How sequence changes alter a minibinder's predicted fit to a PilZ domain protein

The target is a PilZ domain protein from Desulfuromonadia, and the sequence shown may be only one domain of it. PilZ domains are best known as sensors of the bacterial messenger cyclic di-GMP.

Target sequence: MEGRKSKRLSVEVGCWLVEMDGATCLYTFDLSDEGVAVITEDPLPVGRSVILQFFTPRSASAVTLKAQVVWSRLEPEGAMGLRFVEMDVRGRETLREFMRLLLEQRQRERPVR

What does the starting design look like, and how does it sit? It is a minibinder of 75 residues, with two helices that contact the target and a long loop between them.

Starting design: SEERRERLVRRLERAFDRALERFEREGRRRGPDEPYEPPELFDLRTGRPTRFPGMVSRELLKARFEDIIDVARSL

This is the structural model for those sequences.
């Protein structure tokens, strides 16, 4: 085993972010089984709770998670990081399966652009 | 509150209906040899344009919108 706390996937994945004030669609750039980072011109304040839904273009299923903003910045580009919260065992297994499928798909595609 | 949740759901339904109408209208204008691009969507918090990742069909876009409405109803 790699001895890491969690695995990270440096892949772009589509994500809906939903909160009581609205919803938006974002690209993620750093996804793990503990959290995610997203690029956004309007990062939310630290501490904000949201619902995230990850999806791929080819799948009808999605992974829906609760998360909390743990850092945000405007420089050098707008971004924020979110930690997944209130995950039960089934939710964690679903996320890991989603990430495994993303990794397998990347390995079959062209690895470098 | 239930009132806030219902307002959010109605806002999402209207925005998604507009996005689907735009998707059909703009998709019909593309030539047969042009790659299909997803429609421009708006960030419902700010009103600014946002890119919808990777959707290539109306059916998939509609399914994703319905899932989001379900999430919003459970808030």
């Amino acid at each position: 085993m790699e001895g890491r706390k969690s695995k990270r996937l440096s892949v772009e994945v589509g994500c809906w972010l939903v909160e009581m004030d609205g919803a938006t669609c974002l690209y993620t750039f750093d996804l793990s089984d503990e959290g995610v980072a997203v690029i956004t011109e309007d990062p939310l304040p630290v501490g904000r709770s949201v619902i995230l839904q990850f999806f791929t273009p080819r799948s009808a299923s999605a992974v829906t998670l609760k998360a909390q903003v743990v850092w945000s910045r405007l420089e050098p580009e707008g971004a924020m990081g979110l930690r997944f919260v209130e995950m039960d065992v089934r939710g964690r297994e679903t996320l890991r399966e989603f990430m495994r499928l993303l990794l397998e798909q990347r390995q079959r595609e062209r690895p470098v652009r | 509150s239930e009132e806030r949740r219902e307002r959010l759901v109605r806002r999402l339904e209207r925005a998604f209906d507009r996005a689907l109408e735009r998707f059909e209208r703009e998709g019909r204008r593309r030539g047969p040899d042009e790659p299909y691009e997803p429609p421009e969507l708006f960030d419902l918090r700010t009103g600014r344009p946002t890119r919808f990742p990777g959707m290539v069909s109306r059916e998939l876009l509609k399914a994703r919108f319905e899932d989001i409405i379900d999430v919003a109803r459970s808030l």

In the modelled complex, the first helix lays Leu8 against the target's Met20 and Gly22, and Phe16 against the target's Trp16. The loop runs along the target's strands. Its Leu44 pairs backbone to backbone with target Ala23, its Arg45 forms a salt bridge with target Glu19, and its Phe52 and Pro53 rest on a patch that includes target Cys25 and Phe55. The second helix adds Arg64, near target Phe55 and Ala60, and Ile68, against target Trp16, Val18 and Gln53. The site is therefore a greasy, partly aromatic centre with charged residues such as Glu19, Asp21, Glu41 and Asp42 around it.

How are the changes judged? Every structure and every outcome here is computed, with effects inferred from how a structure prediction model rates the interface, and none is measured. Each variant is compared with the template, meaning the best design so far.

What happens when Arg5, on the first helix, becomes methionine (R5M)? In the template, Arg5 makes only slight contact with target Met20.

Result: The mutation is expected to reduce affinity, and the template stays. The model no longer places the binder reliably. Methionine beside Met20 looks reasonable on paper, so the contacts do not explain the loss.

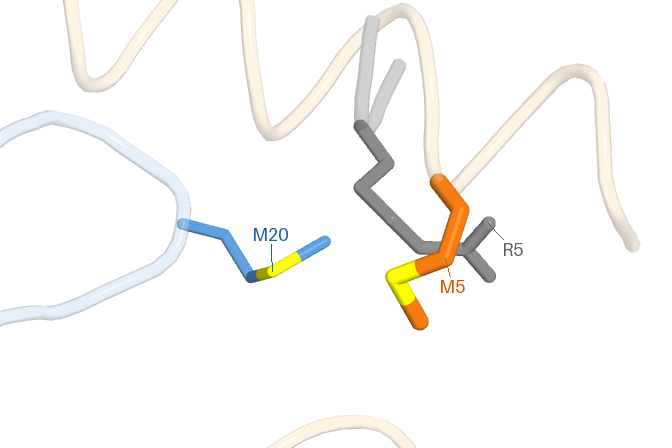
Close-up of R5M near target Met20, with the old side chain in gray, the new one in orange and the target's residue in blue. These views use one predicted model apiece and draw its polar contacts as dashes; a bond that most other predictions lack is treated as absent in the text.

Does a longer acid help at position 67 of the second helix (D67E)? Asp67 lightly touches target Gln53, Ala60 and Ala62.

Result: Predicted affinity is essentially unchanged, so the template is kept. Glu67 now hydrogen-bonds to target Gln53, probably because its side chain reaches further. Elsewhere, the binder's Arg64 loses its bond to the backbone of target Thr56, while new contacts form at target Pro57 and Arg58.

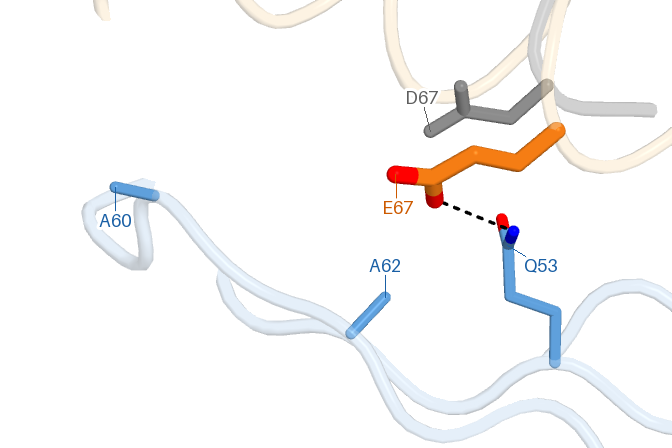
Close-up of D67E with target Gln53, Ala60 and Ala62.

Can the loop's Leu44 be swapped for its isomer (L44I)? Leu44 pairs through its backbone with target Ala23 and also rests its side chain there.

Result: Little change in affinity is expected, and the template carries on. Ile44 keeps the backbone pairing but loses the side-chain contact. The binder's Leu41 and Phe52 also lose their contact with target Trp16. The two side chains are alike in size and greasiness, which may be why the swap is tolerated.

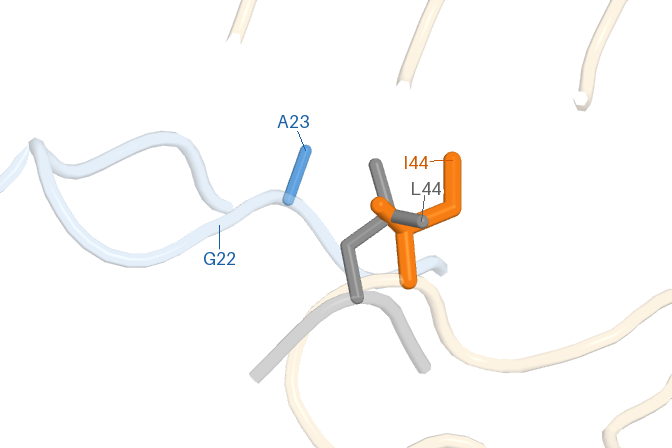
Close-up of L44I with target Gly22 and Ala23.

What if the loop's Phe52 becomes glutamate (F52E)? Phe52 lies against target Trp16, Cys25 and Phe55.

Result: This variant is expected to reduce affinity, so the template is unchanged. No dependable placement is predicted. A likely reason is that a charged side chain is a poor replacement for an aromatic ring in such a nonpolar pocket.

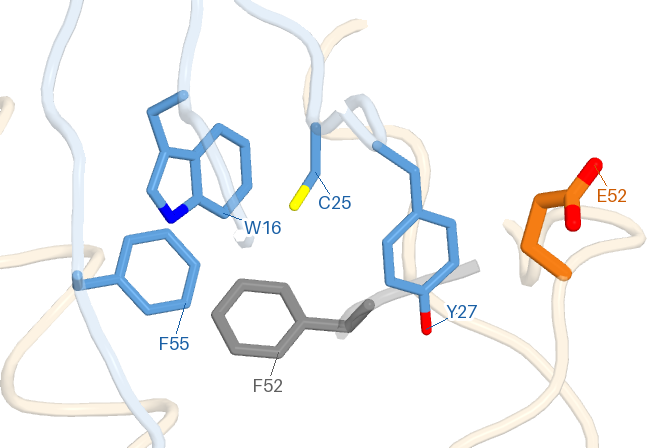
Close-up of F52E, the variant laid onto the earlier design's pose, with target Trp16, Cys25, Tyr27 and Phe55.

How does a change on each helix fare together, L8M/R64Y? Leu8 sits on target Met20 and Gly22. Arg64 touches target Phe55 and Ala60, and its side chain hydrogen-bonds to the backbone of target Thr56, Ser59 and Ala60.

Result: Affinity is predicted to fall, and the template remains. The model gives no trustworthy pose. Tyrosine cannot supply arginine's positive charge, which may matter, but the pair does not show which mutation does the harm.

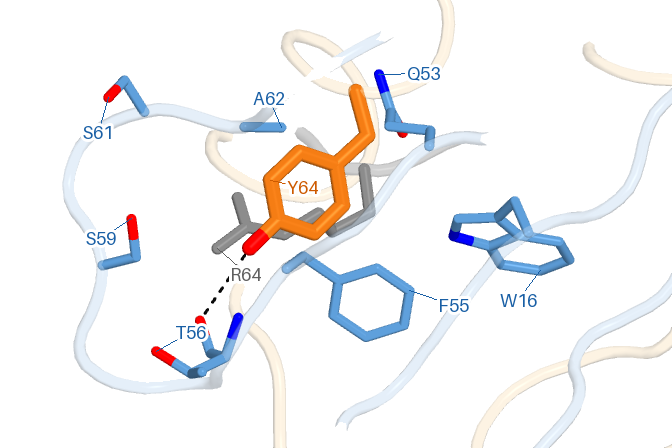
Close-up of R64Y with target Trp16, Gln53, Phe55, Thr56, Ser59, Ser61 and Ala62.

What about smaller side chains at the same two positions, L8V/R64S? The template still has Leu8 over Met20 and Gly22, and Arg64 bonded to the target's backbone around Ser59.

Result: The pair is expected to reduce affinity and is not carried forward. The binding pose is again uncertain. Both new side chains are shorter, so contact is probably lost at both places, though the two effects cannot be separated.

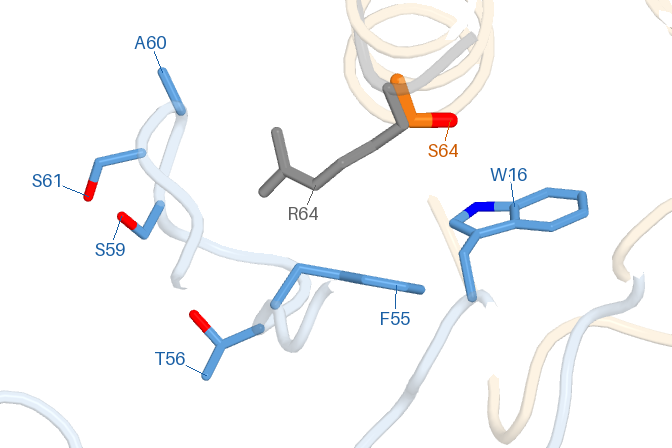
Close-up of R64S, the variant laid onto the earlier design's pose, with target Trp16, Phe55, Thr56, Ser59, Ala60 and Ser61.

Does methionine at position 8 behave differently beside a new loop residue, L8M/M55W? Leu8 has the contacts already described, and Met55 rests on target Phe55.

Result: Computed affinity stays about level, and the template is retained. Met8 still touches target Met20 but not Gly22, and Trp55 only grazes target Pro57 and Arg58. The binder's Phe16 loses target Trp16, while Leu12 gains Val18. Methionine is also flexible and nonpolar, which may explain why it is tolerated here, although Trp55 could be masking a cost.

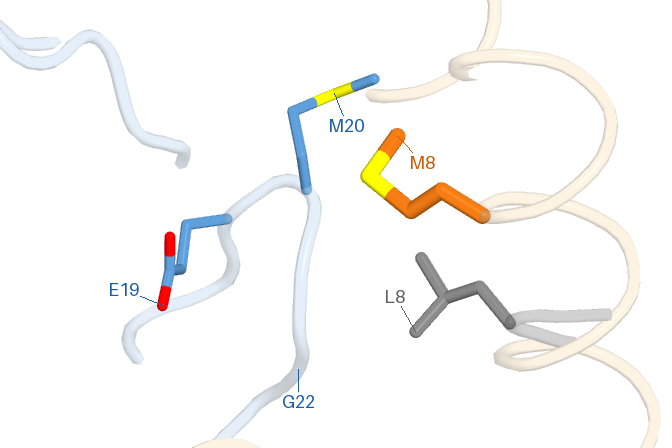
Close-up of L8M with target Glu19, Met20 and Gly22.

Can the first helix take a branched residue and a bulkier one, L8I/L12F? Leu8 covers target Met20 and Gly22, while Leu12 makes slight contact with target Ala23.

Result: Weaker binding is predicted, so the template is not replaced. The model finds no reliable arrangement. Phenylalanine may be too large for the space near Ala23, but the isoleucine could equally be at fault.

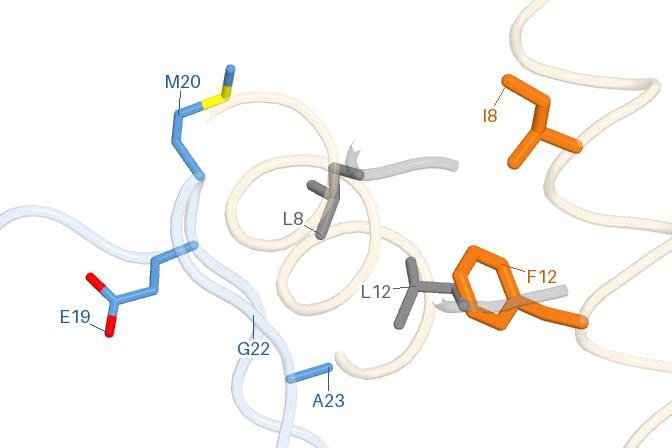
Close-up of L8I and L12F, the variant laid onto the earlier design's pose, with target Glu19, Met20, Gly22 and Ala23.

Does the very first residue matter (S1N)? Ser1 makes a faint contact with target Met20.

Result: The mutation is expected to leave affinity about where it was, and the template stands. Asn1 touches Met20 just as faintly. The binder's Arg45 loses its contact with target Glu19 and Gly22 in this model. One small polar residue replacing another at the edge probably changes little.

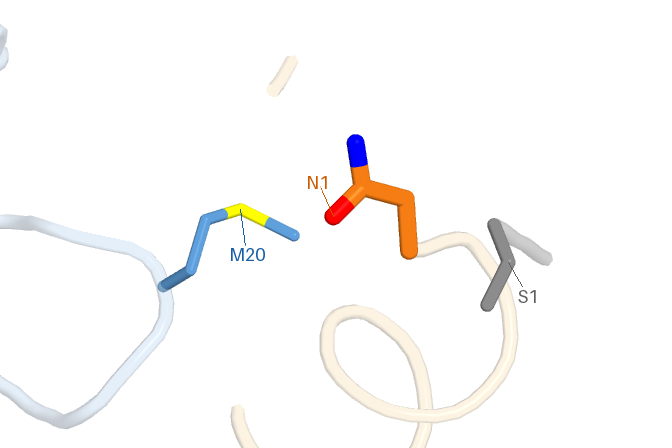
Close-up of S1N with target Met20.

What does the loop's Arg45 contribute (R45A)? It forms a salt bridge with target Glu19, lies along Glu19 and Gly22, and hydrogen-bonds through its side chain to the backbone of target Asp42.

Result: Removing it is expected to reduce affinity, and the template is kept. The pose is no longer predicted with confidence. Alanine has neither the charge nor the length to replace these contacts, which is the likely reason.

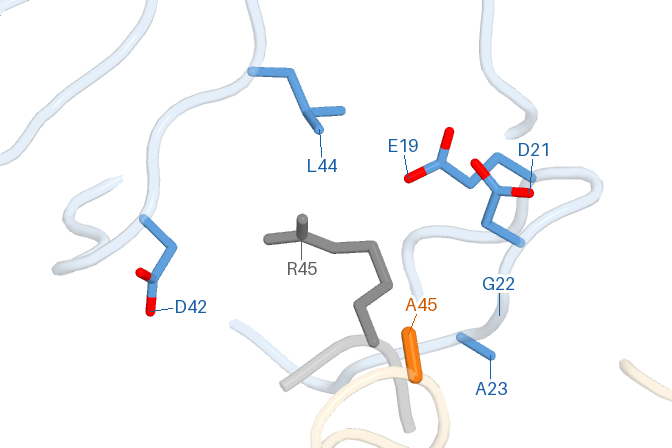
Close-up of R45A, the variant laid onto the earlier design's pose, with target Glu19, Asp21, Gly22, Ala23, Asp42 and Leu44.

What if Arg64 becomes histidine, with nothing else altered (R64H)? Arg64 touches target Phe55 and Ala60 and bonds to the backbone of Thr56, Ser59 and Ala60.

Result: This single mutation is expected to enhance affinity, and R64H becomes the new template. His64 gives up the arginine's hydrogen bonds and keeps only the contact with target Phe55. Nearby, the binder's Met55 gains target Pro57 and Val56 gains Arg58. A smaller aromatic side chain may suit Phe55, but tyrosine, also aromatic, did poorly alongside L8M, so aromaticity alone may not be enough.

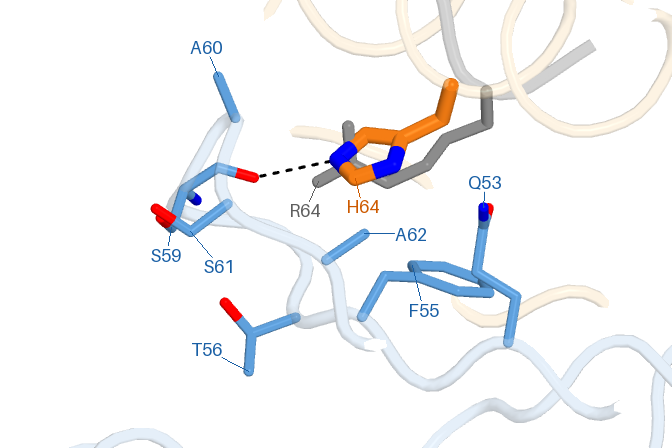
Close-up of R64H with target Gln53, Phe55, Thr56, Ser59, Ala60, Ser61 and Ala62.

How do two loop changes act together on this template, D43N/V56R? Asp43 hydrogen-bonds to target Thr24 but lies near target Asp42, which has the same charge. Val56 pairs through its backbone with target Pro57 and rests on target Arg58.

Result: A large gain in affinity is predicted, and both mutations join the template. Asn43 still touches Thr24, without the hydrogen bond. Arg56 keeps the backbone pairing and the contact with Arg58, although two positive charges now lie close together. The binder's Arg45 gains a salt bridge with target Asp42, while Arg48 loses one there. Removing the negative charge beside Asp42 may help, but the pair does not reveal how the credit divides.

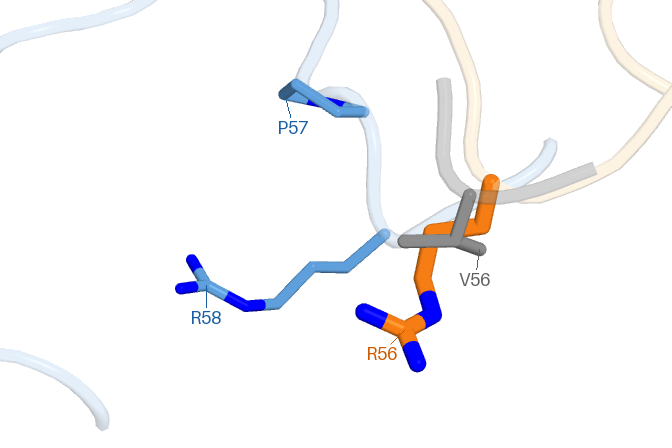
Close-up of V56R with target Pro57 and Arg58.

Can a residue away from the interface matter (R30V)? Arg30 lies in a loop and has no steady contact with the target.

Result: The mutation is expected to reduce affinity strongly, so the template holds. Val30 makes no steady contact either. However, the binder's Thr50 loses target Thr24, and Arg51 loses its backbone pairing with target Cys25. Nothing at position 30 itself explains this.

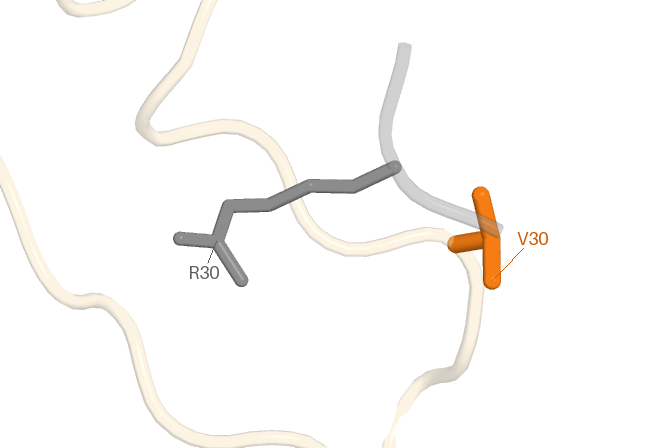
Close-up of R30V, the old binder laid onto the new pose, with no target residue close enough to be drawn.

What happens when loop and helix change together, R51P/I68A? Arg51 pairs through its backbone with target Cys25 and rests on target Tyr27. Ile68 lies against target Trp16 and Gln53.

Result: A large drop in affinity is predicted, and the template does not change. The pose is unreliable. Proline lacks the backbone hydrogen other residues carry, which may disturb the pairing, while alanine is much smaller than isoleucine. Either could be responsible.

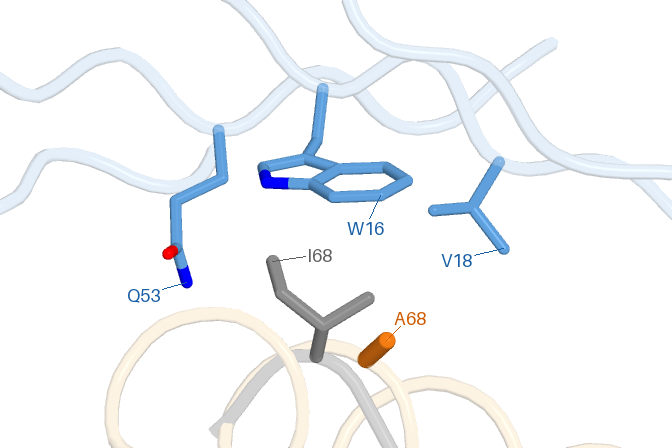
Close-up of I68A, the variant laid onto the earlier design's pose, with target Trp16, Val18 and Gln53.

Is a polar side chain acceptable at position 16 of the first helix (F16Q)? Phe16 sits against target Trp16.

Result: Affinity is expected to be sharply reduced, and the template is retained. Gln16 has no steady contact with the target. The binder's Phe65 moves onto Trp16, yet Arg51 loses its pairing with target Cys25. Glutamine is polar and not aromatic, so it probably makes a poor partner for tryptophan.

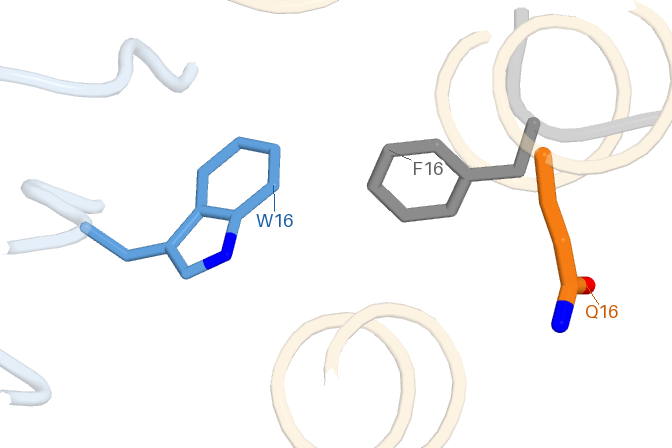
Close-up of F16Q with target Trp16.

Could an acid at position 60 of the second helix make use of a nearby arginine (L60E)? Leu60 rests on target Ala60.

Result: The variant is predicted to bind much more weakly, so it is set aside. Glu60 does contact target Arg58 and hydrogen-bonds to its backbone, but the contact with Ala60 is gone, as is the Arg51 pairing with target Cys25. Trading a greasy side chain for a charged one probably costs more than the new contacts return.

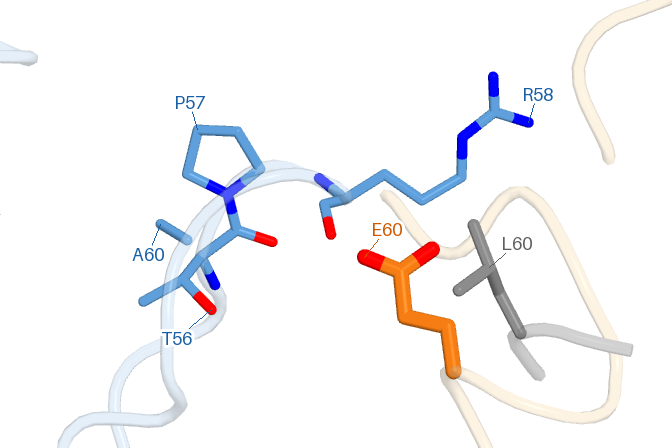
Close-up of L60E with target Thr56, Pro57, Arg58 and Ala60.

Does the loop's Thr50 need its hydroxyl group (T50V)? Thr50 touches target Thr24 and Cys25.

Result: This one is expected to reduce affinity by a wide margin, leaving the template as it was. Val50 still meets Cys25 but not Thr24, and the binder's Arg51 loses its backbone pairing with Cys25. Valine is close to threonine in size, so the loss of polarity is the likelier cause.

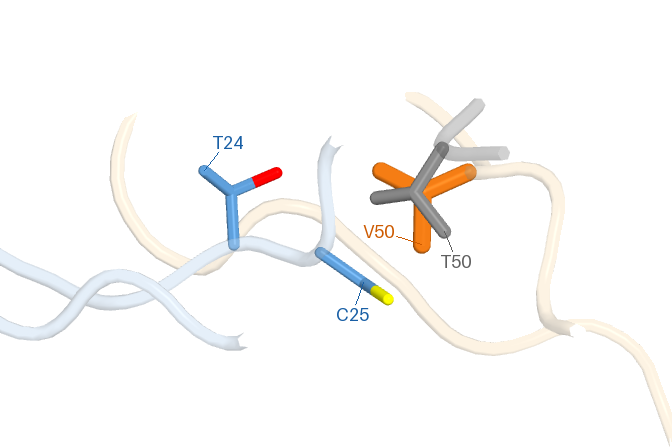
Close-up of T50V with target Thr24 and Cys25.

What if that change is joined by a smaller residue on the second helix, T50V/I68A? Thr50 touches target Thr24 and Cys25, and Ile68 covers target Trp16 and Gln53.

Result: Predicted affinity falls steeply, and the template remains in place. No dependable pose emerges, whereas T50V alone still gives one. The lost bulk at position 68 may therefore add to the damage, but T50V is already costly by itself.

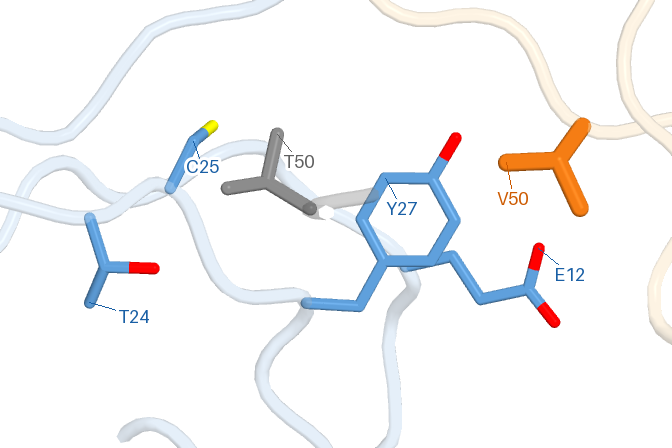
Close-up of T50V, the variant laid onto the earlier design's pose, with target Glu12, Thr24, Cys25 and Tyr27.

And how does the acid at position 60 fare with the same helix change, L60E/I68A? Leu60 rests on target Ala60, and Ile68 on target Trp16 and Gln53.

Result: The pair is expected to cut affinity heavily, and the template is not altered. The placement is unreliable, unlike that of L60E alone. Losing greasy surface at both positions is a plausible reason, though the share due to I68A remains unknown.

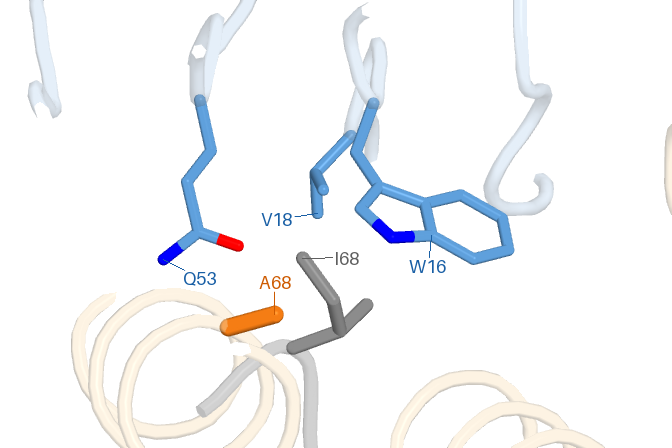
Close-up of I68A with target Trp16, Val18 and Gln53.

Which design is best overall? It is the template carrying R64H, D43N and V56R, with a predicted affinity far above that of the starting design and a confidently modelled interface.

Final design: SEERRERLVRRLERAFDRALERFEREGRRRGPDEPYEPPELFNLRTGRPTRFPGMRSRELLKAHFEDIIDVARSL

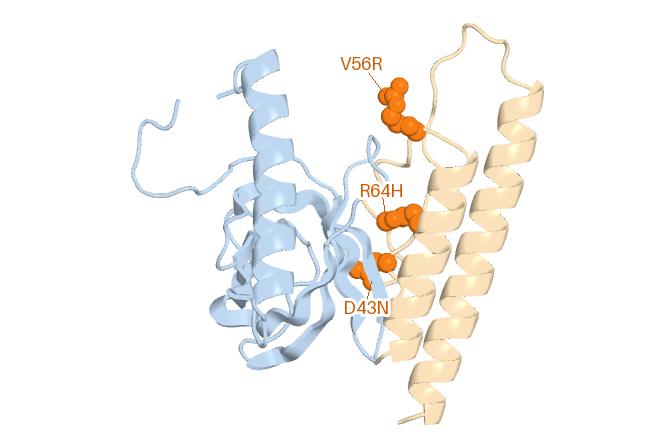
The whole final complex, with the target in pale blue, the binder in pale orange and the side chains that differ from the start as orange spheres.

What does this target want from a binder? Around target Trp16 and Phe55, the predictions favor nonpolar side chains, aromatic in places. Phe16 is the clearest case, since glutamine there is costly, and Phe52 does not tolerate glutamate. Leu60 should stay greasy. Ile68 probably should too, but its alanine was only tried with other changes. At position 8, leucine is the safe choice; methionine is tolerated in one pairing, and the other results are mixed with second mutations.

Along the strand edge, the predictions favor a loop that keeps its backbone pairing with target Ala23 and Cys25. Isoleucine can stand in for Leu44, but Thr50 should stay polar. The Arg51 pairing with Cys25 disappears in several of the weakest variants, which may be a cause or only a symptom.

Near target Glu19 and Asp42, a long positive side chain at position 45 is favored, and alanine is not enough. Asparagine at 43 with arginine at 56 is favored as a pair, with the credit undivided. At position 64, histidine is favored over arginine, so more hydrogen bonds do not guarantee a better prediction.

What is best avoided? The predictions speak against acids in the greasy patch and against assuming that residues far from the target are free to change, as Arg30 shows.